A nanobody against a helical site on an Alphatristromavirus structural protein

A helix that mixes charged, polar and greasy side chains poses an awkward problem: a binder must cover the hydrocarbon without stripping polar groups of water and leaving them unpaired. The target here, a structural protein from Alphatristromavirus, presents such a helix with loops beside it. The binder is a nanobody, numbered sequentially along its chain rather than by an antibody scheme. All structures are computed, and every effect on binding is a prediction drawn from them, not a measurement.

Target sequence: MIRVPIVSTDWFLCGIAVYNEKGKYVKPKIETINGYIDLHEYHLKEGNYWVVYVKCVYDLFDKRIEKLVGVRYMRVWRDGSTEIIRLWIVSDVNSMPSELPDFVKQAVLELW

Starting nanobody: EVQLVESGGGLVQAGGSLRLSCVASGIDLDRYYVAWYRQPPGNERDWVATISGDLTLYADSVKGRFTVSRDNAKNTLYLQMNSLEPEDTATYYCWDKKNKIWGQGTLVTVSS

Predicted starting complex, target first:
Amino acid sequence: MIRVPIVSTDWFLCGIAVYNEKGKYVKPKIETINGYIDLHEYHLKEGNYWVVYVKCVYDLFDKRIEKLVGVRYMRVWRDGSTEIIRLWIVSDVNSMPSELPDFVKQAVLELW
Amino acid sequence: EVQLVESGGGLVQAGGSLRLSCVASGIDLDRYYVAWYRQPPGNERDWVATISGDLTLYADSVKGRFTVSRDNAKNTLYLQMNSLEPEDTATYYCWDKKNKIWGQGTLVTVSS
């Protein structure tokens, strides 16, 4: 089960994209209940996935919203448990990590 | 007013080549994110390639065979498609992220 919180006291989720190992977009069914997106019930078989997400953080000093883009490469096991294999934070779209597949880099650009 | 018009599709034998064009008006392609998508018959629209500034990105299924480029003097985006396979059969669309507009599409049919 991949759980990404939608809202917290310091930040909120303002974008998400999930891809399977073949680079196909996994269309989440958005259930806004309890502040989470639960992807397990909808289409996630056992396997590896790329998750691109955007956290929006309010900066009190500048009175503006800051965006933080994260990328996770994750394993979903048959029992529904998950494991983060690798995590990246993208701070500059002009110098994204070379190990990210092009379809992931494209998702970062779409969400940026 | 932003408008995207695709052309260059047609019938081609497997192993052949086509060059698609996307002519833009109302935007300057040098400054904008534009992508190629394709919709195979009876299927959802899939991402193919993106150009954003000097960055080019490709779906794994077309990498090495397709090349996206632009001609700023003609305000035109190109997709050079080589070593075409029957699975490349689709309607190909331009997508402009900023204005959230699609072109009309151009049909590519690859016969065996």
């Amino acid at each position: 089960m991949i759980r990404v919180p939608i809202v917290s006291t310091d930040w909120f989720l303002c974008g998400i994209a999930v891809y399977n190992e073949k680079g196909k977009y996994v269309k989440p069914k958005i259930e806004t209940i309890n502040g989470y997106i639960d992807l397990h019930e909808y289409h996630l078989k056992e396997g590896n996935y790329w998750v691109v997400y955007v956290k929006c953080v309010y900066d009190l000093f500048d009175k503006r919203i800051e965006k933080l883009v994260g990328v996770r490469y994750m394993r979903v096991w048959r029992d529904g448990s998950t494991e983060i294999i690798r995590l990246w934070i993208v701070s500059d779209v002009n110098s994204m990590p070379s190990e990210l597949p092009d379809f992931v880099k494209q998702a970062v650009l779409e969400l940026w | 007013e932003v408008q995207l018009v695709e052309s260059g599709g047609g019938l081609v034998q497997a192993g052949g080549s086509l060059r698609l064009s996307c002519v833009a008006s109302g935007i300057d392609l040098d400054r904008y994110y534009v992508a190629w998508y394709r919709q195979p018959p009876g299927n959802e629209r899939d991402w193919v390639a993106t150009i954003s500034g000097d960055l080019t990105l490709y779906a794994d299924s077309v990498k090495g065979r397709f090349t996206v480029s632009r001609d700023n003097a003609k305000n035109t985006l190109y997709l050079q498609m080589n070593s075409l396979e029957p699975e490349d059969t689709a309607t190909y669309y331009c997508w402009d992220k900023k204005n959230k507009i699609w072109g009309q599409g151009t049909l590519v049919t690859v016969s065996s």

The target helix displays D102, F103, K105, Q106, L109 and E110. In the starting model, binder W47 lies against target D102, F103 and Q106, and binder L57 against target D102, K105 and Q106. Binder Y33 hydrogen-bonds to target Q106 and E110, with further bonds from binder Y37 to Q106 and binder W95 to E110. Salt bridges join binder K63 to target D102 and binder D46 to target K24. Each variant changes the running best, initially this design, and is compared with it.

For Y33K/Y58G, the predicted verdict is strongly detrimental. Binder Y33, in CDR1, rests on target E110 as well as donating and accepting at the helix, while Y58, in CDR2, makes a backbone hydrogen bond to target D102. Lysine offers a charge but no ring, and glycine may loosen the backbone. The variant finds no reliable pose, and either change could be responsible.

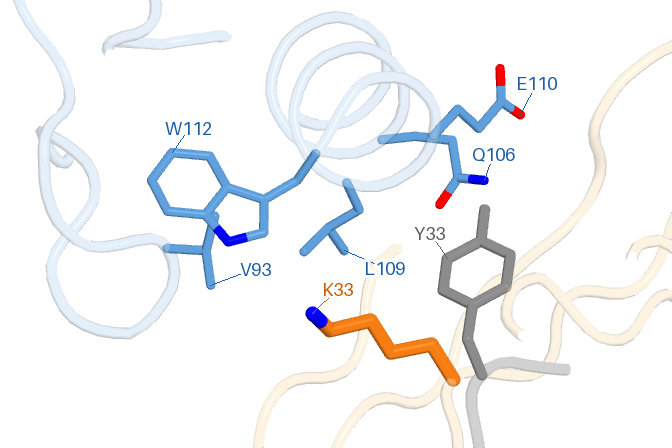
Y33K near target Q106, L109 and E110, with the old side chain gray, the new one orange and target residues blue. The close-ups each come from a single predicted structure, whose polar contacts are dashed; only those that persist from model to model count as bonds in the text.

With T50L/L57K, modelled binding weakens sharply. Both positions are in CDR2, where T50 only grazes target Q106 and L57 sits on the helix. Leucine at 50 puts a larger, nonpolar group beside an amide, and lysine at 57 brings positive charge near target K105. Either might explain why the complex is no longer well defined.

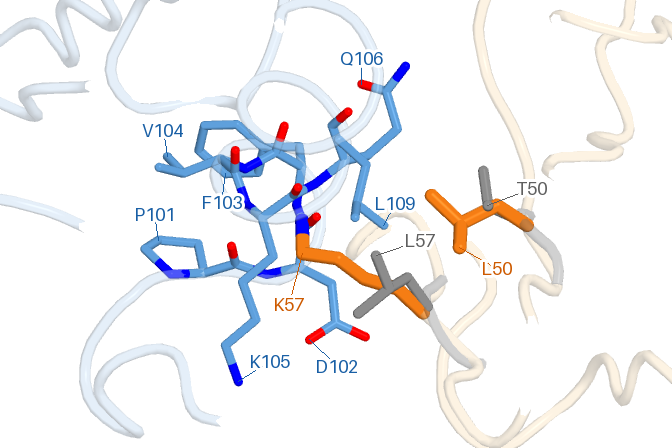
T50L and L57K, overlaid on the earlier pose, near target D102, K105 and Q106.

In predicted binding, D28K/S52K is an improvement and becomes the running best. Position 28 in CDR1 has no lasting target contact as either residue. In CDR2, S52 brushes target L109, and the longer lysine also reaches target N94. Such light contacts hardly explain the gain, though added positive charge may suit a site bearing acidic residues.

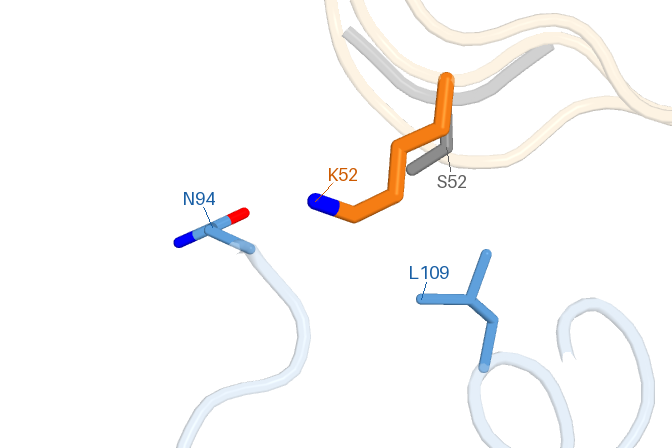
S52K beside target N94 and L109.

The Y33M/Y58S variant's computed affinity falls steeply. In the running best, binder Y33 lies against target L109 as well as E110 and keeps its hydrogen bonds. Methionine retains greasiness but has neither the flat face nor the hydroxyl. Serine could in principle keep the backbone bond from position 58 to target D102, yet no dependable pose emerges.

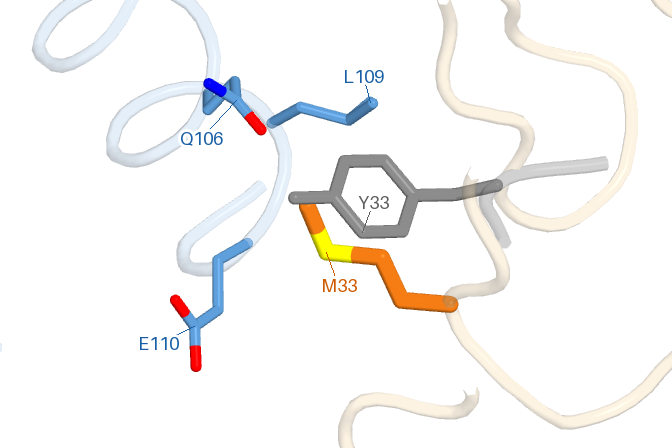
Y33M beside target Q106, L109 and E110.

For Y33R/K97G, the computed verdict is heavily unfavorable. Arginine could pair with target E110, but it is a flexible, strongly hydrated substitute for the ring of binder Y33. Glycine removes the CDR3 lysine that leans on the same glutamate. With both contacts disturbed, the model cannot place the binder with confidence.

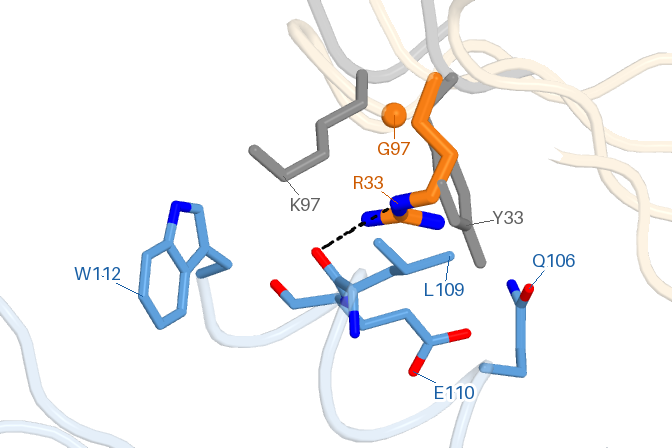
Y33R and K97G near target L109, E110 and W112.

With V34N/T56I/K98F, expected binding deteriorates greatly and the pose becomes uncertain. Binder V34 and K98 have no persistent target contacts, and T56 merely skims target D102, so lost contacts do not explain it. Position 34 usually points into a nanobody's core, where a polar asparagine could unsettle the support for CDR1.

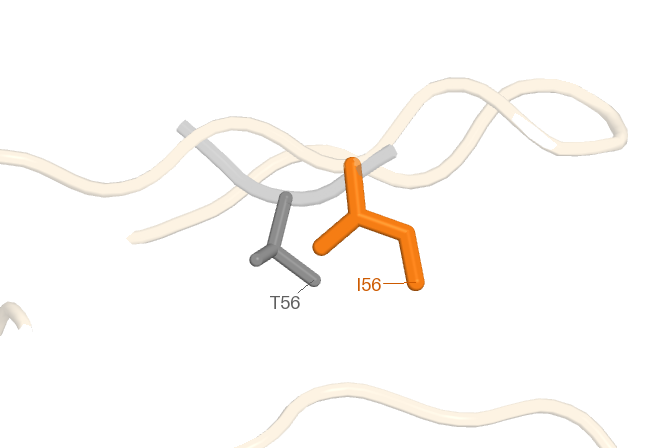
T56I, with no target residue close enough to be drawn.

In modelled binding, Y33K/L57Y is a long step backward. The binder again loses the ring over target L109 and E110, while the compact leucine against target D102, K105 and Q106 gives way to a bulkier aromatic. No convincing pose remains, so a new ring at 57 does not appear to make up for the loss at 33.

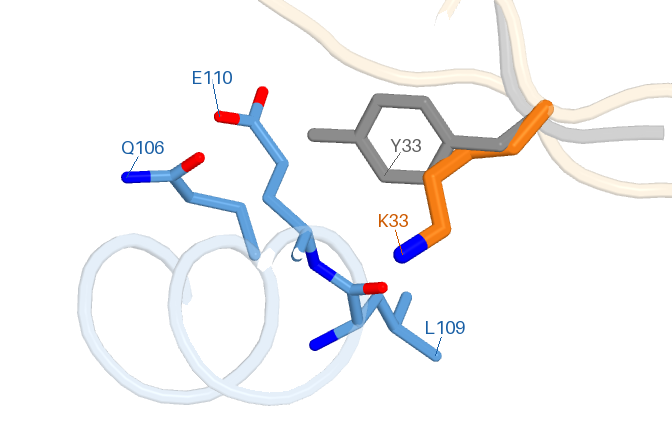
Y33K, overlaid on the earlier pose, near target Q106, L109 and E110.

The T56I/K97A/K98F variant's predicted affinity rises greatly, and it becomes the running best. Binder I56 still only skims target D102, A97 gives up the lysine's contact with target E110, and F98 makes no lasting contact. The new interactions appear elsewhere: binder Y32 hydrogen-bonds to the backbone of target L109 and settles against L109 and W112. Meanwhile binder Y33 loses its hydrogen bonds, and the salt bridge from binder D46 to target K24 disappears.

The binder seems to have reseated, trading polar links for cover of the hydrophobic end of the helix. No single change can take the credit. Because T56I and K98F are accepted here, V34N becomes the likelier culprit in the earlier variant that shared them, although that variant also lacked K97A.

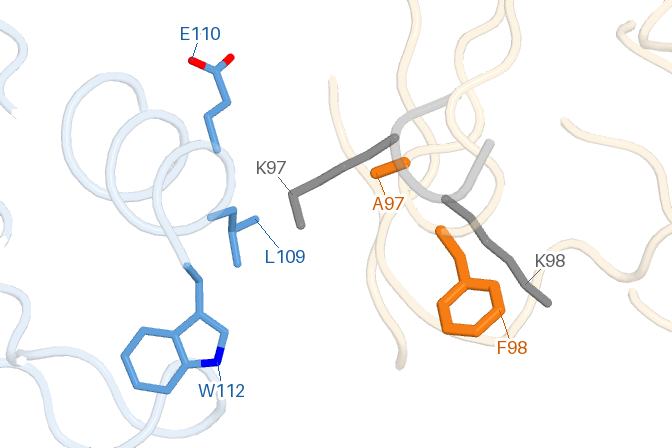
K97A and K98F near target L109, E110 and W112.

For Y32N/T50I/L55I, the modelled verdict is severely detrimental. Asparagine is too small to reproduce the spread of binder Y32 across target L109 and W112. Binder T50 now hydrogen-bonds to target Q106, which an isoleucine side chain cannot do. L55I reshapes a faint contact with target V93, M96 and L109. The first two changes offer the more obvious reasons for the loss of a clear pose.

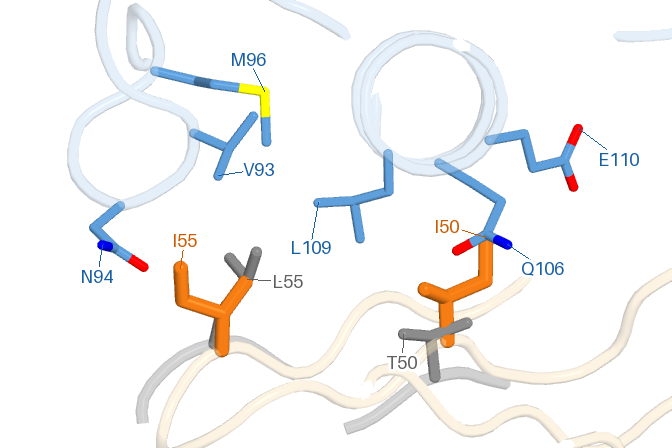
T50I and L55I, overlaid on the earlier pose, near target V93, M96, Q106 and L109.

With L57R/Y58R, computed binding weakens drastically. Two arginines might seem good partners for target D102, but binder K63 already pairs with it and target K105 is close by. The changes replace the leucine's nonpolar contact and the residue making the backbone bond, and no stable placement is found. Crowded positive charge may contribute.

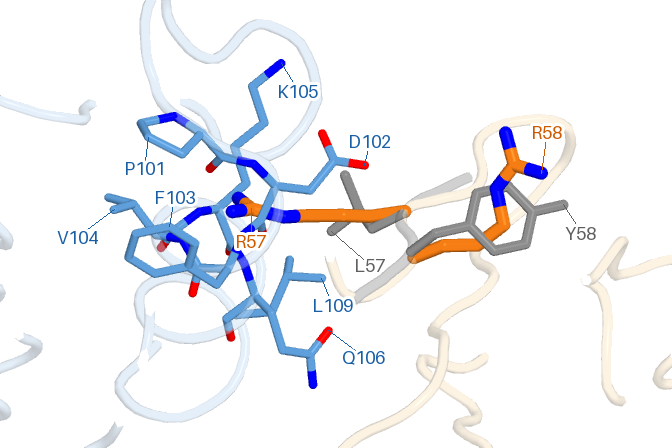
L57R and Y58R, overlaid on the earlier pose, near target D102, K105 and Q106.

In expected binding, Y33K/T50E/L55I falls far behind the running best. Binder Y33 now simply rests on target L109 and E110, yet this variant without it also lacks a credible pose. Glutamate replaces the small hydroxyl partner of target Q106 with a longer, charged group near an acidic helix face. Any effect of L55I, at the edge of the site, is masked.

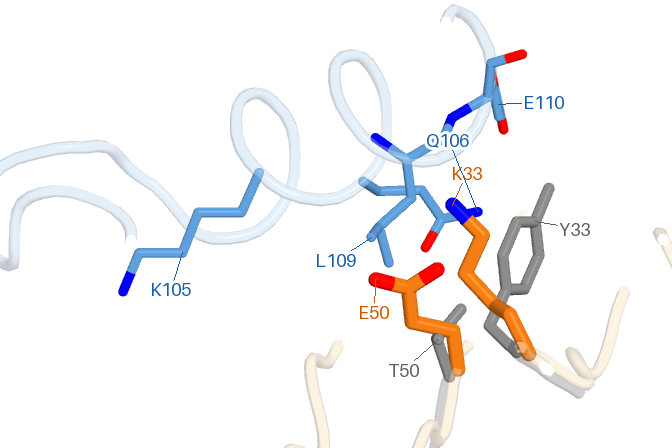
Y33K and T50E, overlaid on the earlier pose, near target Q106, L109 and E110.

The L57W/Y58K variant's modelled affinity drops a long way, leaving the pose unresolved. Tryptophan keeps position 57 hydrophobic but may be too large for the place that leucine fills against target D102, K105 and Q106. Lysine at 58 removes a ring that may steady the backbone bond to D102.

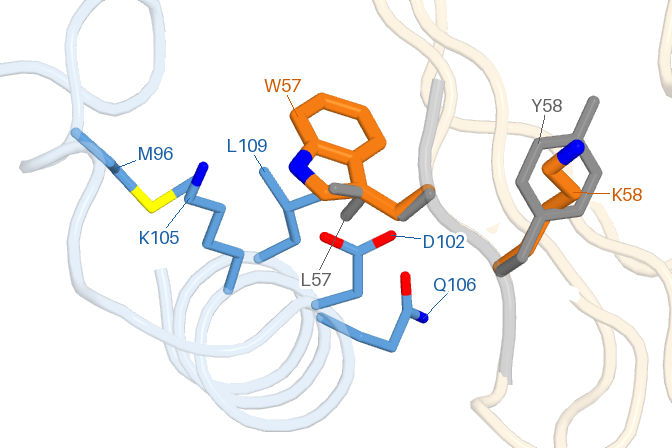
L57W and Y58K, overlaid on the earlier pose, near target D102, K105 and Q106.

For Y33I/Y58F, the predicted verdict is markedly detrimental, with no trustworthy pose. Phenylalanine removes only a hydroxyl from a residue that bonds to target D102 through its backbone. Isoleucine is the larger departure, putting a branched side chain where a flat ring meets target L109 and E110.

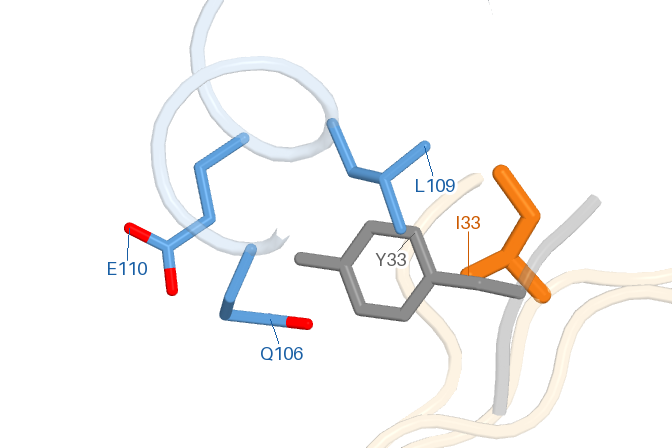
Y33I, overlaid on the earlier pose, near target Q106, L109 and E110.

With I56R/Y58F, predicted binding holds about steady, and the running best is retained. Binder R56 grazes target D102 as isoleucine does, without forming a salt bridge, and F58 preserves the backbone hydrogen bond. The hydroxyl at 58 thus looks dispensable, which points to Y33I as the main cause of the preceding loss.

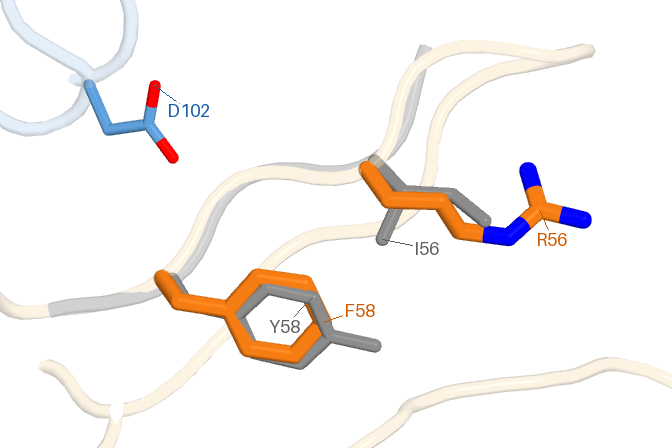
I56R and Y58F beside target D102.

In computed binding, Y33V/T50K/L57A is a major step backward. Valine and alanine shrink the binder's cover over target L109 and E110 and over D102, K105 and Q106, respectively. Lysine puts a long, charged chain where threonine bonds to target Q106. The pose dissolves, and the blame cannot be divided.

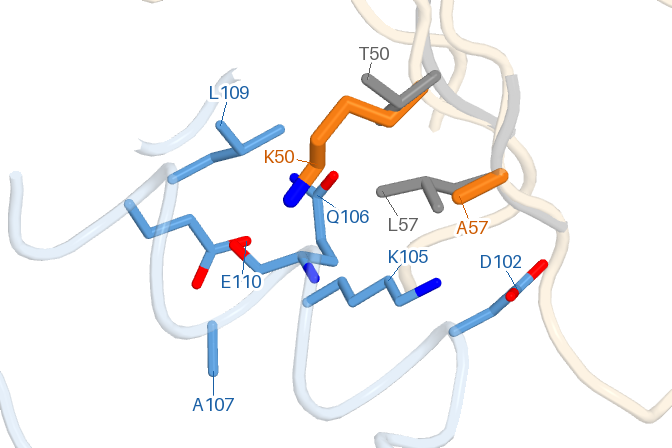
T50K and L57A, overlaid on the earlier pose, near target D102, K105, Q106 and L109.

The Y33L/L55I/L57R variant's expected affinity decreases sharply, and its placement is unreliable. Leucine offers target L109 hydrocarbon without an aromatic face, arginine brings charge near target K105, and L55I alters the light contact with the target loop. The result fits a need for shape as well as hydrophobicity at 33, without isolating it.

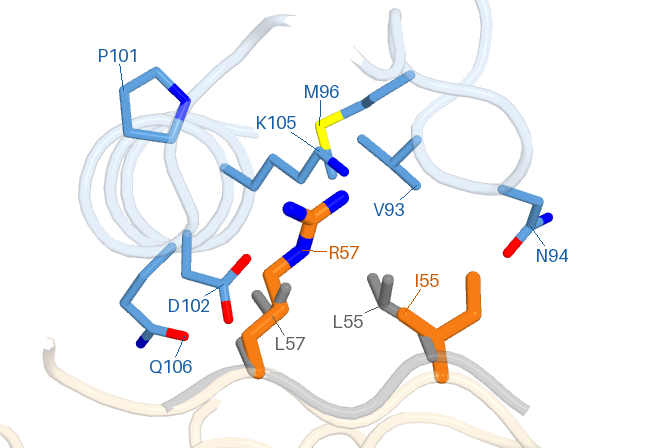
L55I and L57R, overlaid on the earlier pose, near target V93, M96, D102 and K105.

The best design overall carries D28K/S52K/T56I/K97A/K98F. It is predicted to bind far better than the start, with an interface modelled at moderate confidence.

Final nanobody: EVQLVESGGGLVQAGGSLRLSCVASGIKLDRYYVAWYRQPPGNERDWVATIKGDLILYADSVKGRFTVSRDNAKNTLYLQMNSLEPEDTATYYCWDAFNKIWGQGTLVTVSS

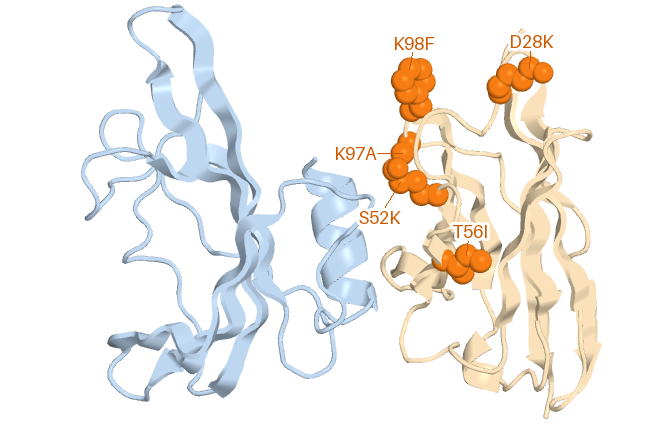
The final complex, with the target pale blue, the binder pale orange and side chains that differ from the start as orange spheres.

The predictions favor a binder that lays aromatic and compact nonpolar groups along the helix. Binder Y32 covers target L109 and W112, Y33 covers L109 and E110, and W47 and L57 share the stretch from D102 to Q106. Around them, the models pair binder T50 with target Q106, binder Y37 with target E110, binder K52 with target N94, and both binder K63 and the backbone at 58 with target D102. Position 58 appears to accept tyrosine or phenylalanine, position 56 is permissive, and alanine at 97 with phenylalanine at 98 accompanies the largest predicted gain.

The predictions disfavor replacing the tyrosines at 32 and 33, the small hydroxyl-bearing threonine at 50, the leucine at 57 or the ring at 58, and they argue against asparagine at 34. These changes all come in combinations, so each warning is an inference. Added positive charge appears acceptable at the margins of this site, but the models favor keeping it out of the positions that lie directly on the helix.